Q: The target is a Streptosporangiales pyridoxamine 5'-phosphate oxidase N-terminal domain-containing protein: MTYDPERHLARVITFASSYKATNVAARPGARVSVCQVEGGRWSTLEGEATVSREEGAVAEAVRRYAERYRQPRPNPDRVVIEIAVKRVMGNVRPERAGIVP

The starting design is a 93-residue minibinder: QVRERPFGDYILAISGTAPATPEFMRELRRLRAEFRELFRNNARMLEALIIQLPDGRVTVDFEFEKLDDVELSPEDRARYDELVRRLRDLLRQ

Structure prediction before any mutation:
């Protein structure tokens, strides 16, 4: 998962047939909570989620993923779950836990 | 209805829908914290998605990702298997 603080947008790349994608696609705009755990760190993002197959949206999500992790394997069925983030929490530092405006 | 997808000897994803009772949500958050502790020293990631439904239920999706090819130690693998078993039990209730 990647987070764009300028746009208040979280992006989760996945396969179109994944449980994440199919569950969100069945309920576009639903209120969701996404918690990512990596090492001893965690962050939780809360907001409204949609699934996009749009090439530009997927390409941007892949670019941000590659910047944080690594280039993902090519996948013609890749989609992006976009979360309009309303709340951010985490155990990184106290000043980073809080509410997204 | 619980659904699972395997990845080798691990699960890739598990999903289910359940009433969002305080007890359910408390155990779900506890399992996330225990997976966090398990993955403290390895290149594993958990993404937990919780979707609020209009009828007071939630749909839950736990997805696990290996960020490298390093396998868990026998102790960590046994703990992983136990946590997955608890998660299955929670989603099947």
């Amino acid at each position: 998962m990647t987070y764009d603080p300028e746009r208040h947008l979280a992006r989760v790349i996945t396969f179109a047939s994944s449980y994440k994608a199919t569950n969100v696609a069945a309920r576009p705009g639903a209120r969701v909570s996404v918690c990512q755990v990596e090492g001893g760190r965690w962050s939780t993002l809360e907001g409204e989620a949609t699934v996009s197959r749009e090439e530009g949206a997927v390409a941007e999500a892949v670019r941000r993923y590659a910047e944080r992790y690594r280039q993902p394997r090519p996948n013609p069925d890749r989609v992006v779950i976009e979360i309009a983030v309303k709340r951010v929490m985490g155990n990184v530092r106290p000043e980073r836990a809080g509410i997204v405006p | 209805q619980v659904r699972e997808r395997p990845f080798g000897d691990y699960i890739l994803a598990i999903s289910g829908t359940a009433p969002a009772t305080p007890e359910f949500m408390r155990e779900l958050r506890r399992l996330r914290a225990e997976f966090r502790e398990l993955f403290r020293n390895n290149a594993r990631m958990l993404e937990a998605l919780i979707i609020q439904l209009p009828d007071g239920r939630v749909t839950v999706d736990f997805e696990f990702e290996k960020l490298d090819d390093v396998e868990l130690s026998p102790e960590d693998r046994a703990r992983y298997d136990e946590l997955v078993r608890r998660l299955r039990d929670l989603l099947r209730q």

How does it sit on the target?

A: All structures and binding effects here are computed, not measured. The binder's third strand pairs with a target strand, through backbone hydrogen bonds from L46, A48, I50 and Q52 to target V37, C35, S33 and R31. Its other strands gather around target Y19, K20 and N23.

Q: Binder R3 contacts target Y19 and N23, F39 grazes target G39, and E47 hydrogen-bonds to target M1 and salt-bridges target K20. What does R3->Q + F39->M + E47->A do to the complex's strength?

A: It is predicted to weaken it. Those bonds to N23, M1 and K20 disappear and the binder shifts. Losing polar anchors may be responsible, but no single edit can be blamed.

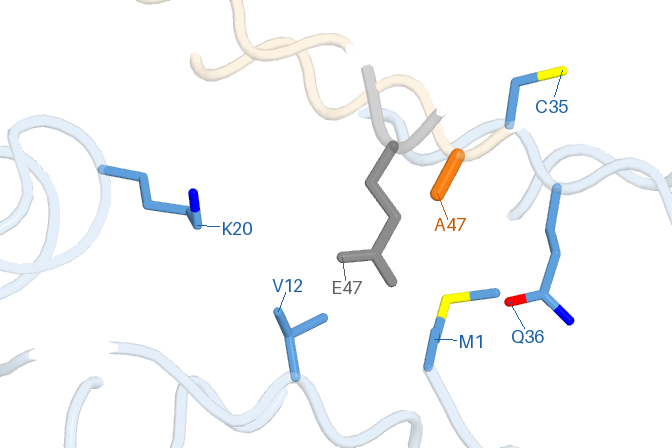
Binder E47->A, old side chain gray and new orange, with target M1, V12, K20, C35 and Q36 in blue. The close-ups each come from a single predicted structure, whose polar contacts are dashed; some don't hold up in repeat predictions, and the text doesn't count them.

Q: First-strand E4 makes a backbone hydrogen bond to target Y19. Is binding weaker or stronger with E4->L?

A: Weaker, in the prediction. L4 makes no lasting contact, and binder R5 and A13 leave Y19, suggesting that leucine unsettles this edge of the sheet.

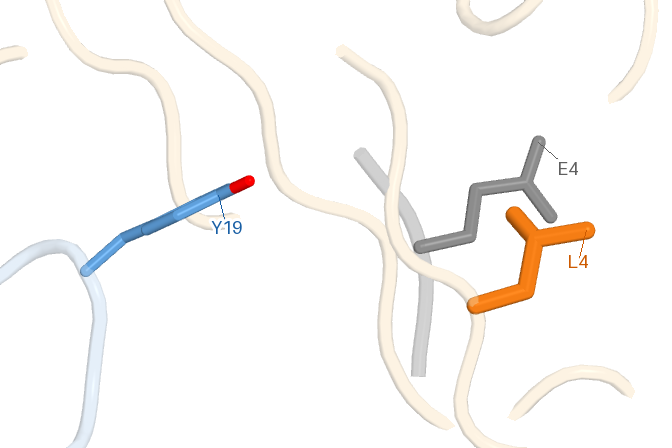
Binder E4->L beside target Y19.

Q: Binder F39 grazes target G39, while L46 and I50 pair with target V37 and S33. Does F39->Y + L46->S + I50->P improve on the running best?

A: No, it is a large predicted step backward, with no reliable placement of the binder. Proline lacks the backbone NH used in strand pairing, a plausible cause, though the other edits may contribute.

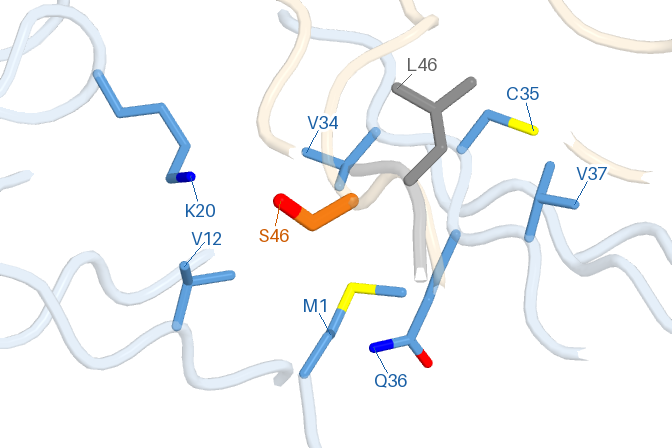
Binder L46->S, laid onto the earlier pose, with target residues including C35, Q36 and V37.

Q: Second-strand A13 rests against target Y19. Is A13->L likely to gain or lose affinity?

A: It is expected to lose affinity. L13 fails to hold Y19, and first-strand hydrogen bonds to target S17, Y19 and N23 go. Leucine may be too bulky here.

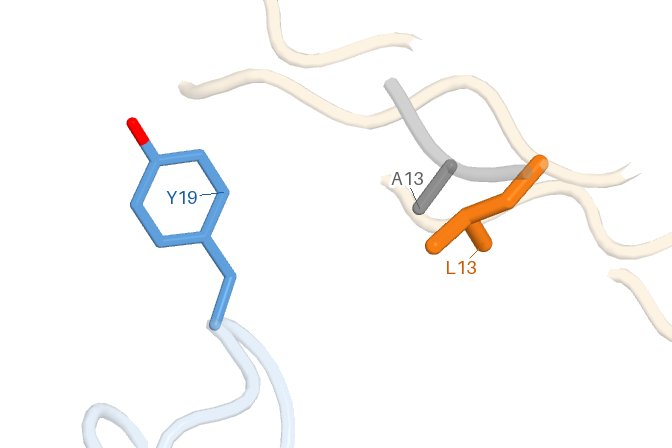
Binder A13->L beside target Y19.

Q: Third-strand E47 bonds to target M1's backbone and pairs with target K20. Would E47->L disrupt binding?

A: No, it enhances predicted binding and becomes the running best. L47 nestles against target V12, K20, V34 and Q36. Covering the valines and lysine's hydrocarbon stem probably repays the lost salt bridge.

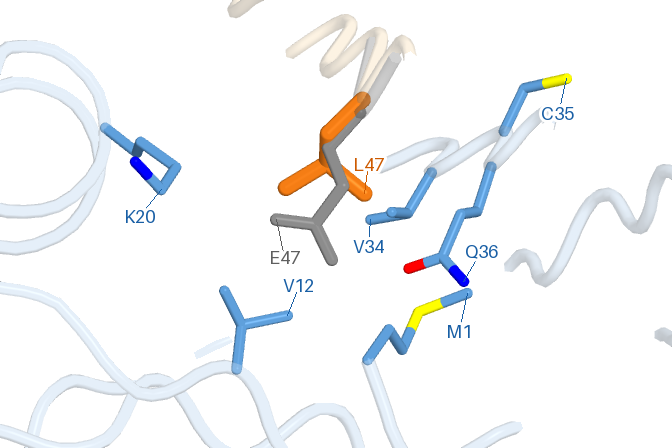
Binder E47->L with target residues including V12, K20, V34 and Q36.

Q: Helical R32 touches target C35, while loop residues R40 and R44 skim the area around target G39. How does R32->G + R40->E + R44->Y affect the complex's strength?

A: Nothing notable is predicted, so the edits are not kept. G32 leaves C35, the loop stays peripheral, and binder F7 and Y10 reach target F15 and R73, perhaps compensating.

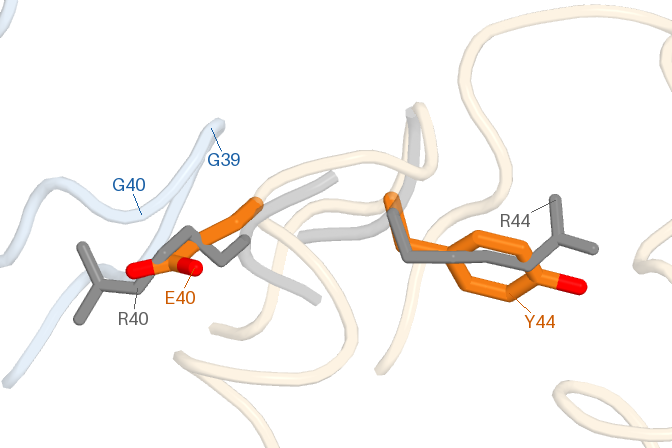
Binder R44->Y + R40->E near target G39 and G40.

Q: F39, in the binder's first helix, only brushes target G39. Weaker or stronger with F39->T?

A: Weaker, as modelled. T39 just skims target V37 and G39, so contacts don't explain it. Phenylalanine may support the binder's own fold.

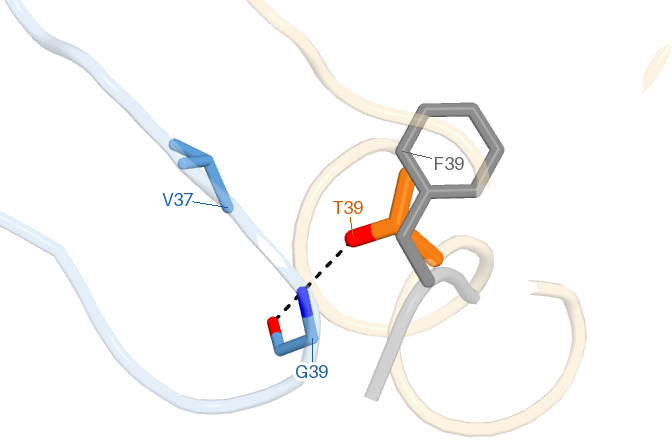
Binder F39->T near target V37 and G39.

Q: Fourth-strand T59 lies against target N23. Is T59->H an improvement over the running best?

A: No, predicted binding declines. H59 touches target Y19 as well as N23, but binder E4 and R5 lose contacts with Y19. The ring may crowd the first strand away.

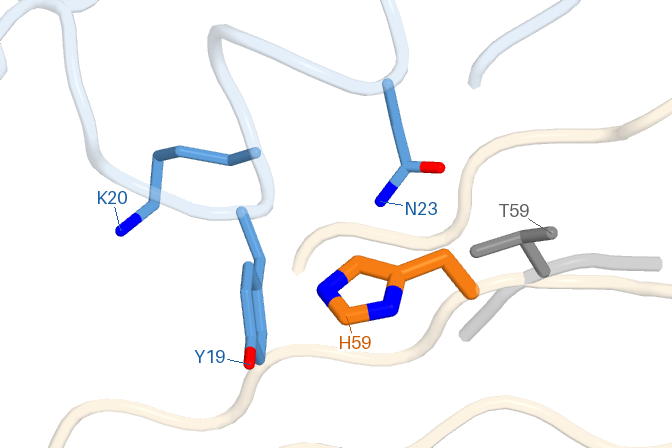
Binder T59->H with target Y19, K20 and N23.

Q: Binder R5 contacts target S17 and Y19, F39 grazes target G39, and D61 meets target Y19 and K20. Should R5->Q + F39->V + D61->E gain or lose affinity?

A: A loss is predicted. Q5 keeps Y19 but drops the S17 bond, V39 reaches target V37, and E61 preserves its contacts. Replacing F39 hurt on its own, making it a suspect, though it is not isolated here.

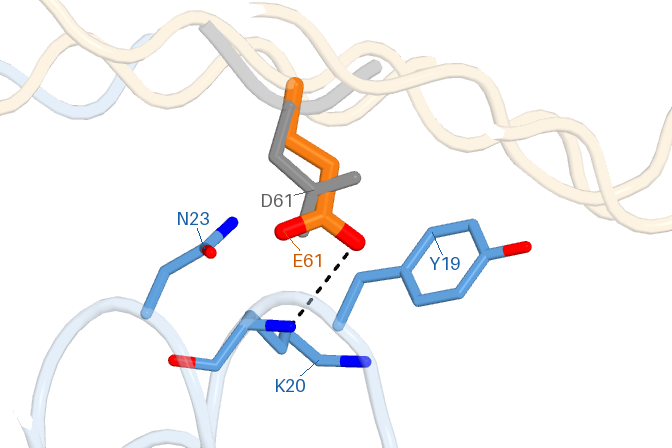
Binder D61->E with target Y19, K20 and N23.

Q: Binder L46 and A48 pair with target V37 and C35, and fourth-strand E63 salt-bridges target K20. Would L46->M + A48->V + E63->D disrupt binding?

A: No, computed binding improves, and all three join L47 in the running best. The strand pairing holds, M46 adds packing against V37, and binder D63 and E65 both salt-bridge K20. Better packing or charge placement could explain it, but the credit cannot be divided.

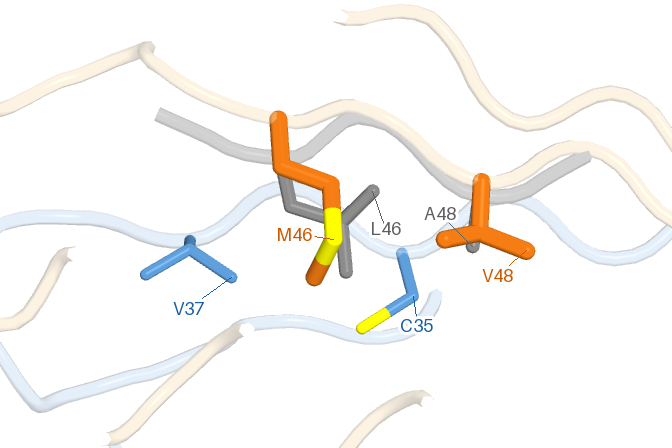
Binder L46->M + A48->V opposite target C35 and V37.

Q: Binder R44 now contacts target Y65 and Y69, L47 covers target V12 and V34, and Q52 pairs with target R31. What does R44->M + L47->E + Q52->E do to the complex?

A: It weakens it, in the prediction. E52 gains a salt bridge to R31, but M44 leaves the tyrosines and E47 leaves the valines. That fits a hydrophobic preference at binder position 47, without isolating it.

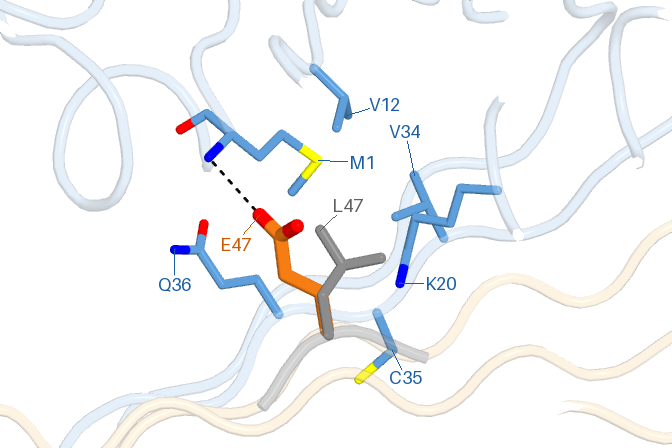
Binder L47->E with target residues including M1, V12, K20 and V34.

Q: First-strand R3 leans on target Y19 and hydrogen-bonds to target N23. Weaker or stronger with R3->E?

A: Predicted binding is weaker. E3 keeps Y19 but loses N23, probably because glutamate lacks arginine's reach and hydrogen-bond donors.

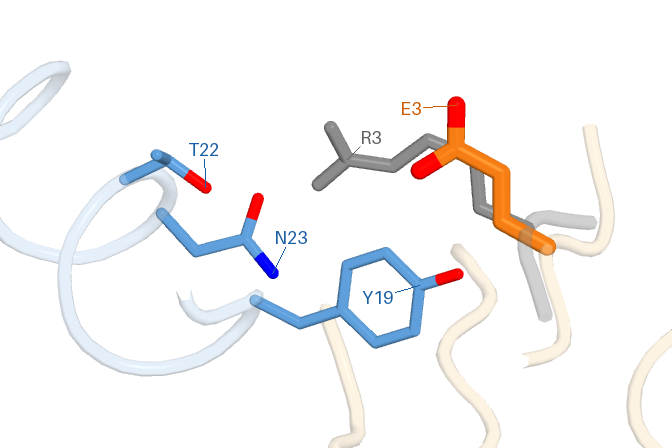
Binder R3->E with target Y19, T22 and N23.

Q: Binder I50 pairs with target S33. Does I50->K improve on the running best?

A: No, it is predicted to be on par and is not kept. K50 retains the backbone bond and lies against S33, suggesting that the pairing tolerates a different side chain.

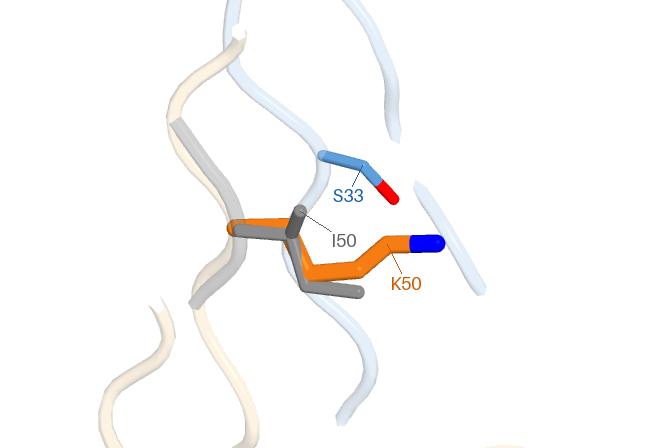
Binder I50->K opposite target S33.

Q: Second-strand I14 scarcely reaches target Y19. Is I14->L likely to gain or lose affinity?

A: It is expected to lose some. L14 is equally marginal, so its contacts offer no explanation. Isoleucine's branching may suit the strand better.

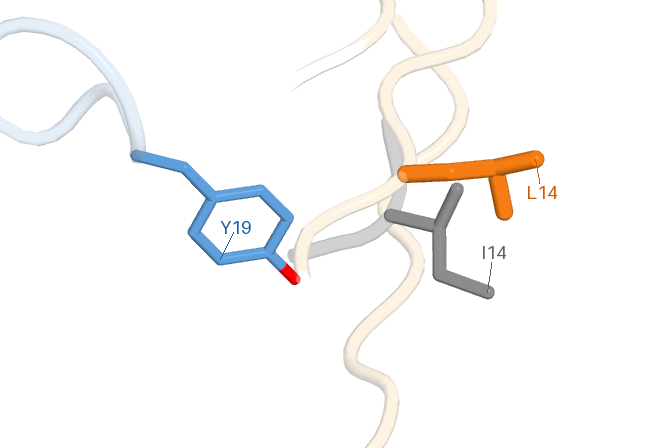
Binder I14->L near target Y19.

Q: Binder R5 bonds to target S17's backbone and rests on target Y19. Would R5->K disrupt binding?

A: No, modelled binding looks undisturbed, and the running best stands. K5 keeps Y19 without the S17 bond, which therefore seems dispensable.

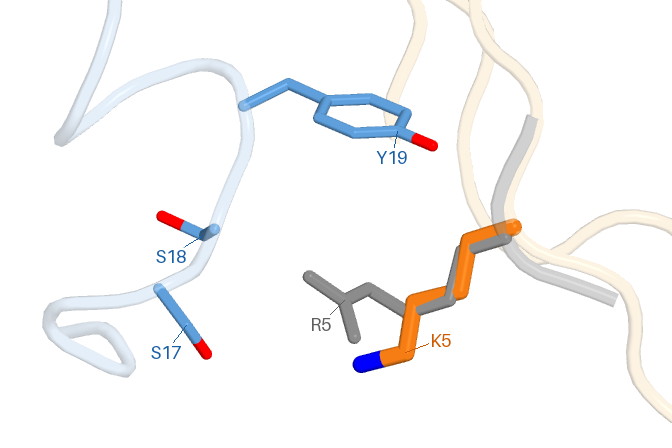
Binder R5->K with target S17, S18 and Y19.

Q: Binder R3 contacts target Y19 and N23, I50 pairs with target S33, and loop residue V70 has no lasting target contact. What does R3->E + I50->L + V70->D do to the complex's strength?

A: It is predicted to weaken it greatly. E3 again loses N23, L50 keeps its pairing, and D70 stays off the target. The drop exceeds that of R3->E alone; perhaps a charge at position 70 disturbs the binder's fold.

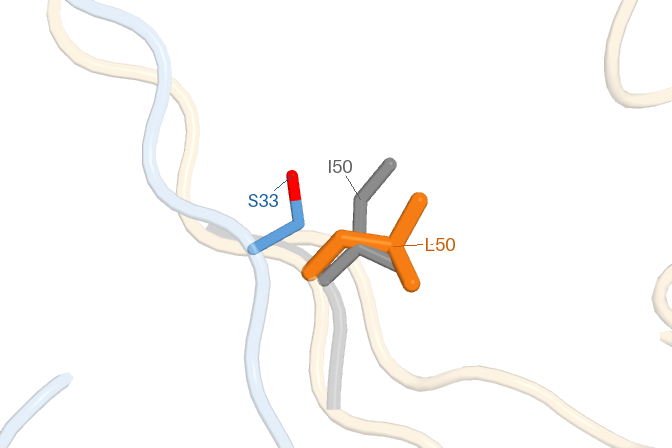
Binder I50->L opposite target S33.

Q: Third-strand L53 lies against target R27. Weaker or stronger with L53->E?

A: Neither, by prediction, so leucine stays. E53 keeps the contact and adds a salt bridge to R27, whose benefit may be offset by the cost of shedding water.

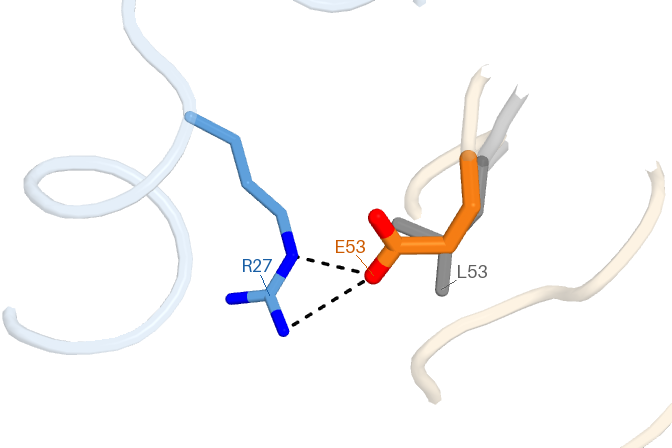
Binder L53->E beside target R27.

Q: D69, in the binder's second helix, grazes target R70. Is D69->Y an improvement over the running best?

A: No, computed binding is level, and it is not kept. Binder Y69 hydrogen-bonds to target R70 and touches target R73, contacts that may be too exposed to matter.

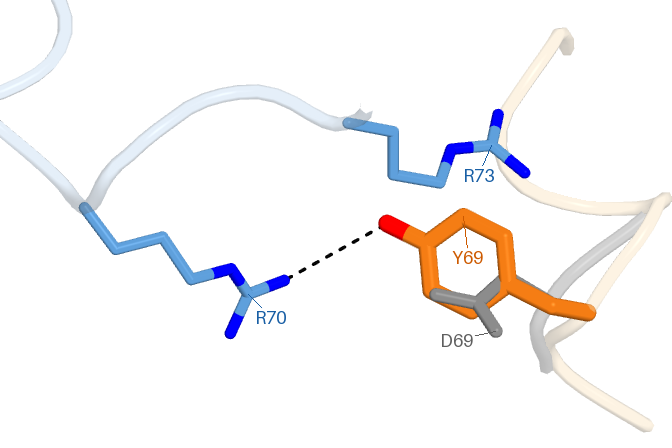
Binder D69->Y with target R70 and R73.

Q: Which design is best overall?

A: The one carrying L46->M + E47->L + A48->V + E63->D, predicted to bind far better than the start: QVRERPFGDYILAISGTAPATPEFMRELRRLRAEFRELFRNNARMMLVLIIQLPDGRVTVDFDFEKLDDVELSPEDRARYDELVRRLRDLLRQ

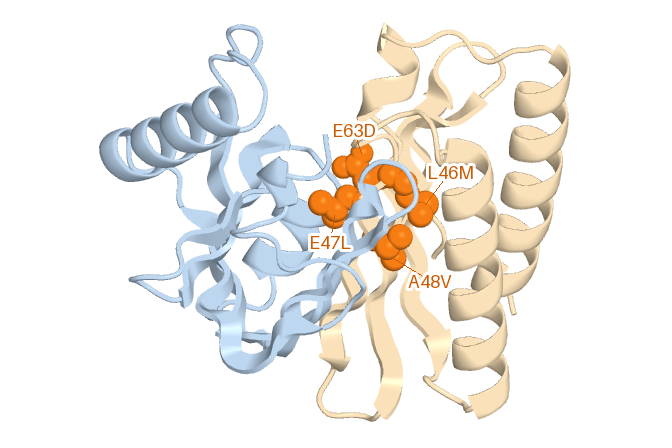
The final complex, target pale blue and binder pale orange, with side chains that differ from the start as orange spheres.

Q: What does this target want from a binder?

A: The predictions favor an unbroken strand pairing binder positions 46, 48, 50 and 52 with the target, and a hydrophobic leucine at 47 over target V12 and V34. Binder M46, V48 and D63 are favored as a set, with acidic side chains beside target K20. Around target Y19 and N23, they favor keeping binder R3 and E4, arginine or lysine at 5, and compact residues at 13 and 59.

They argue against crowding target Y19, replacing binder F39 or I14 despite their scant contacts, and probably putting proline in the pairing strand. Extra polar contacts with target R27 or R70 bring no predicted gain.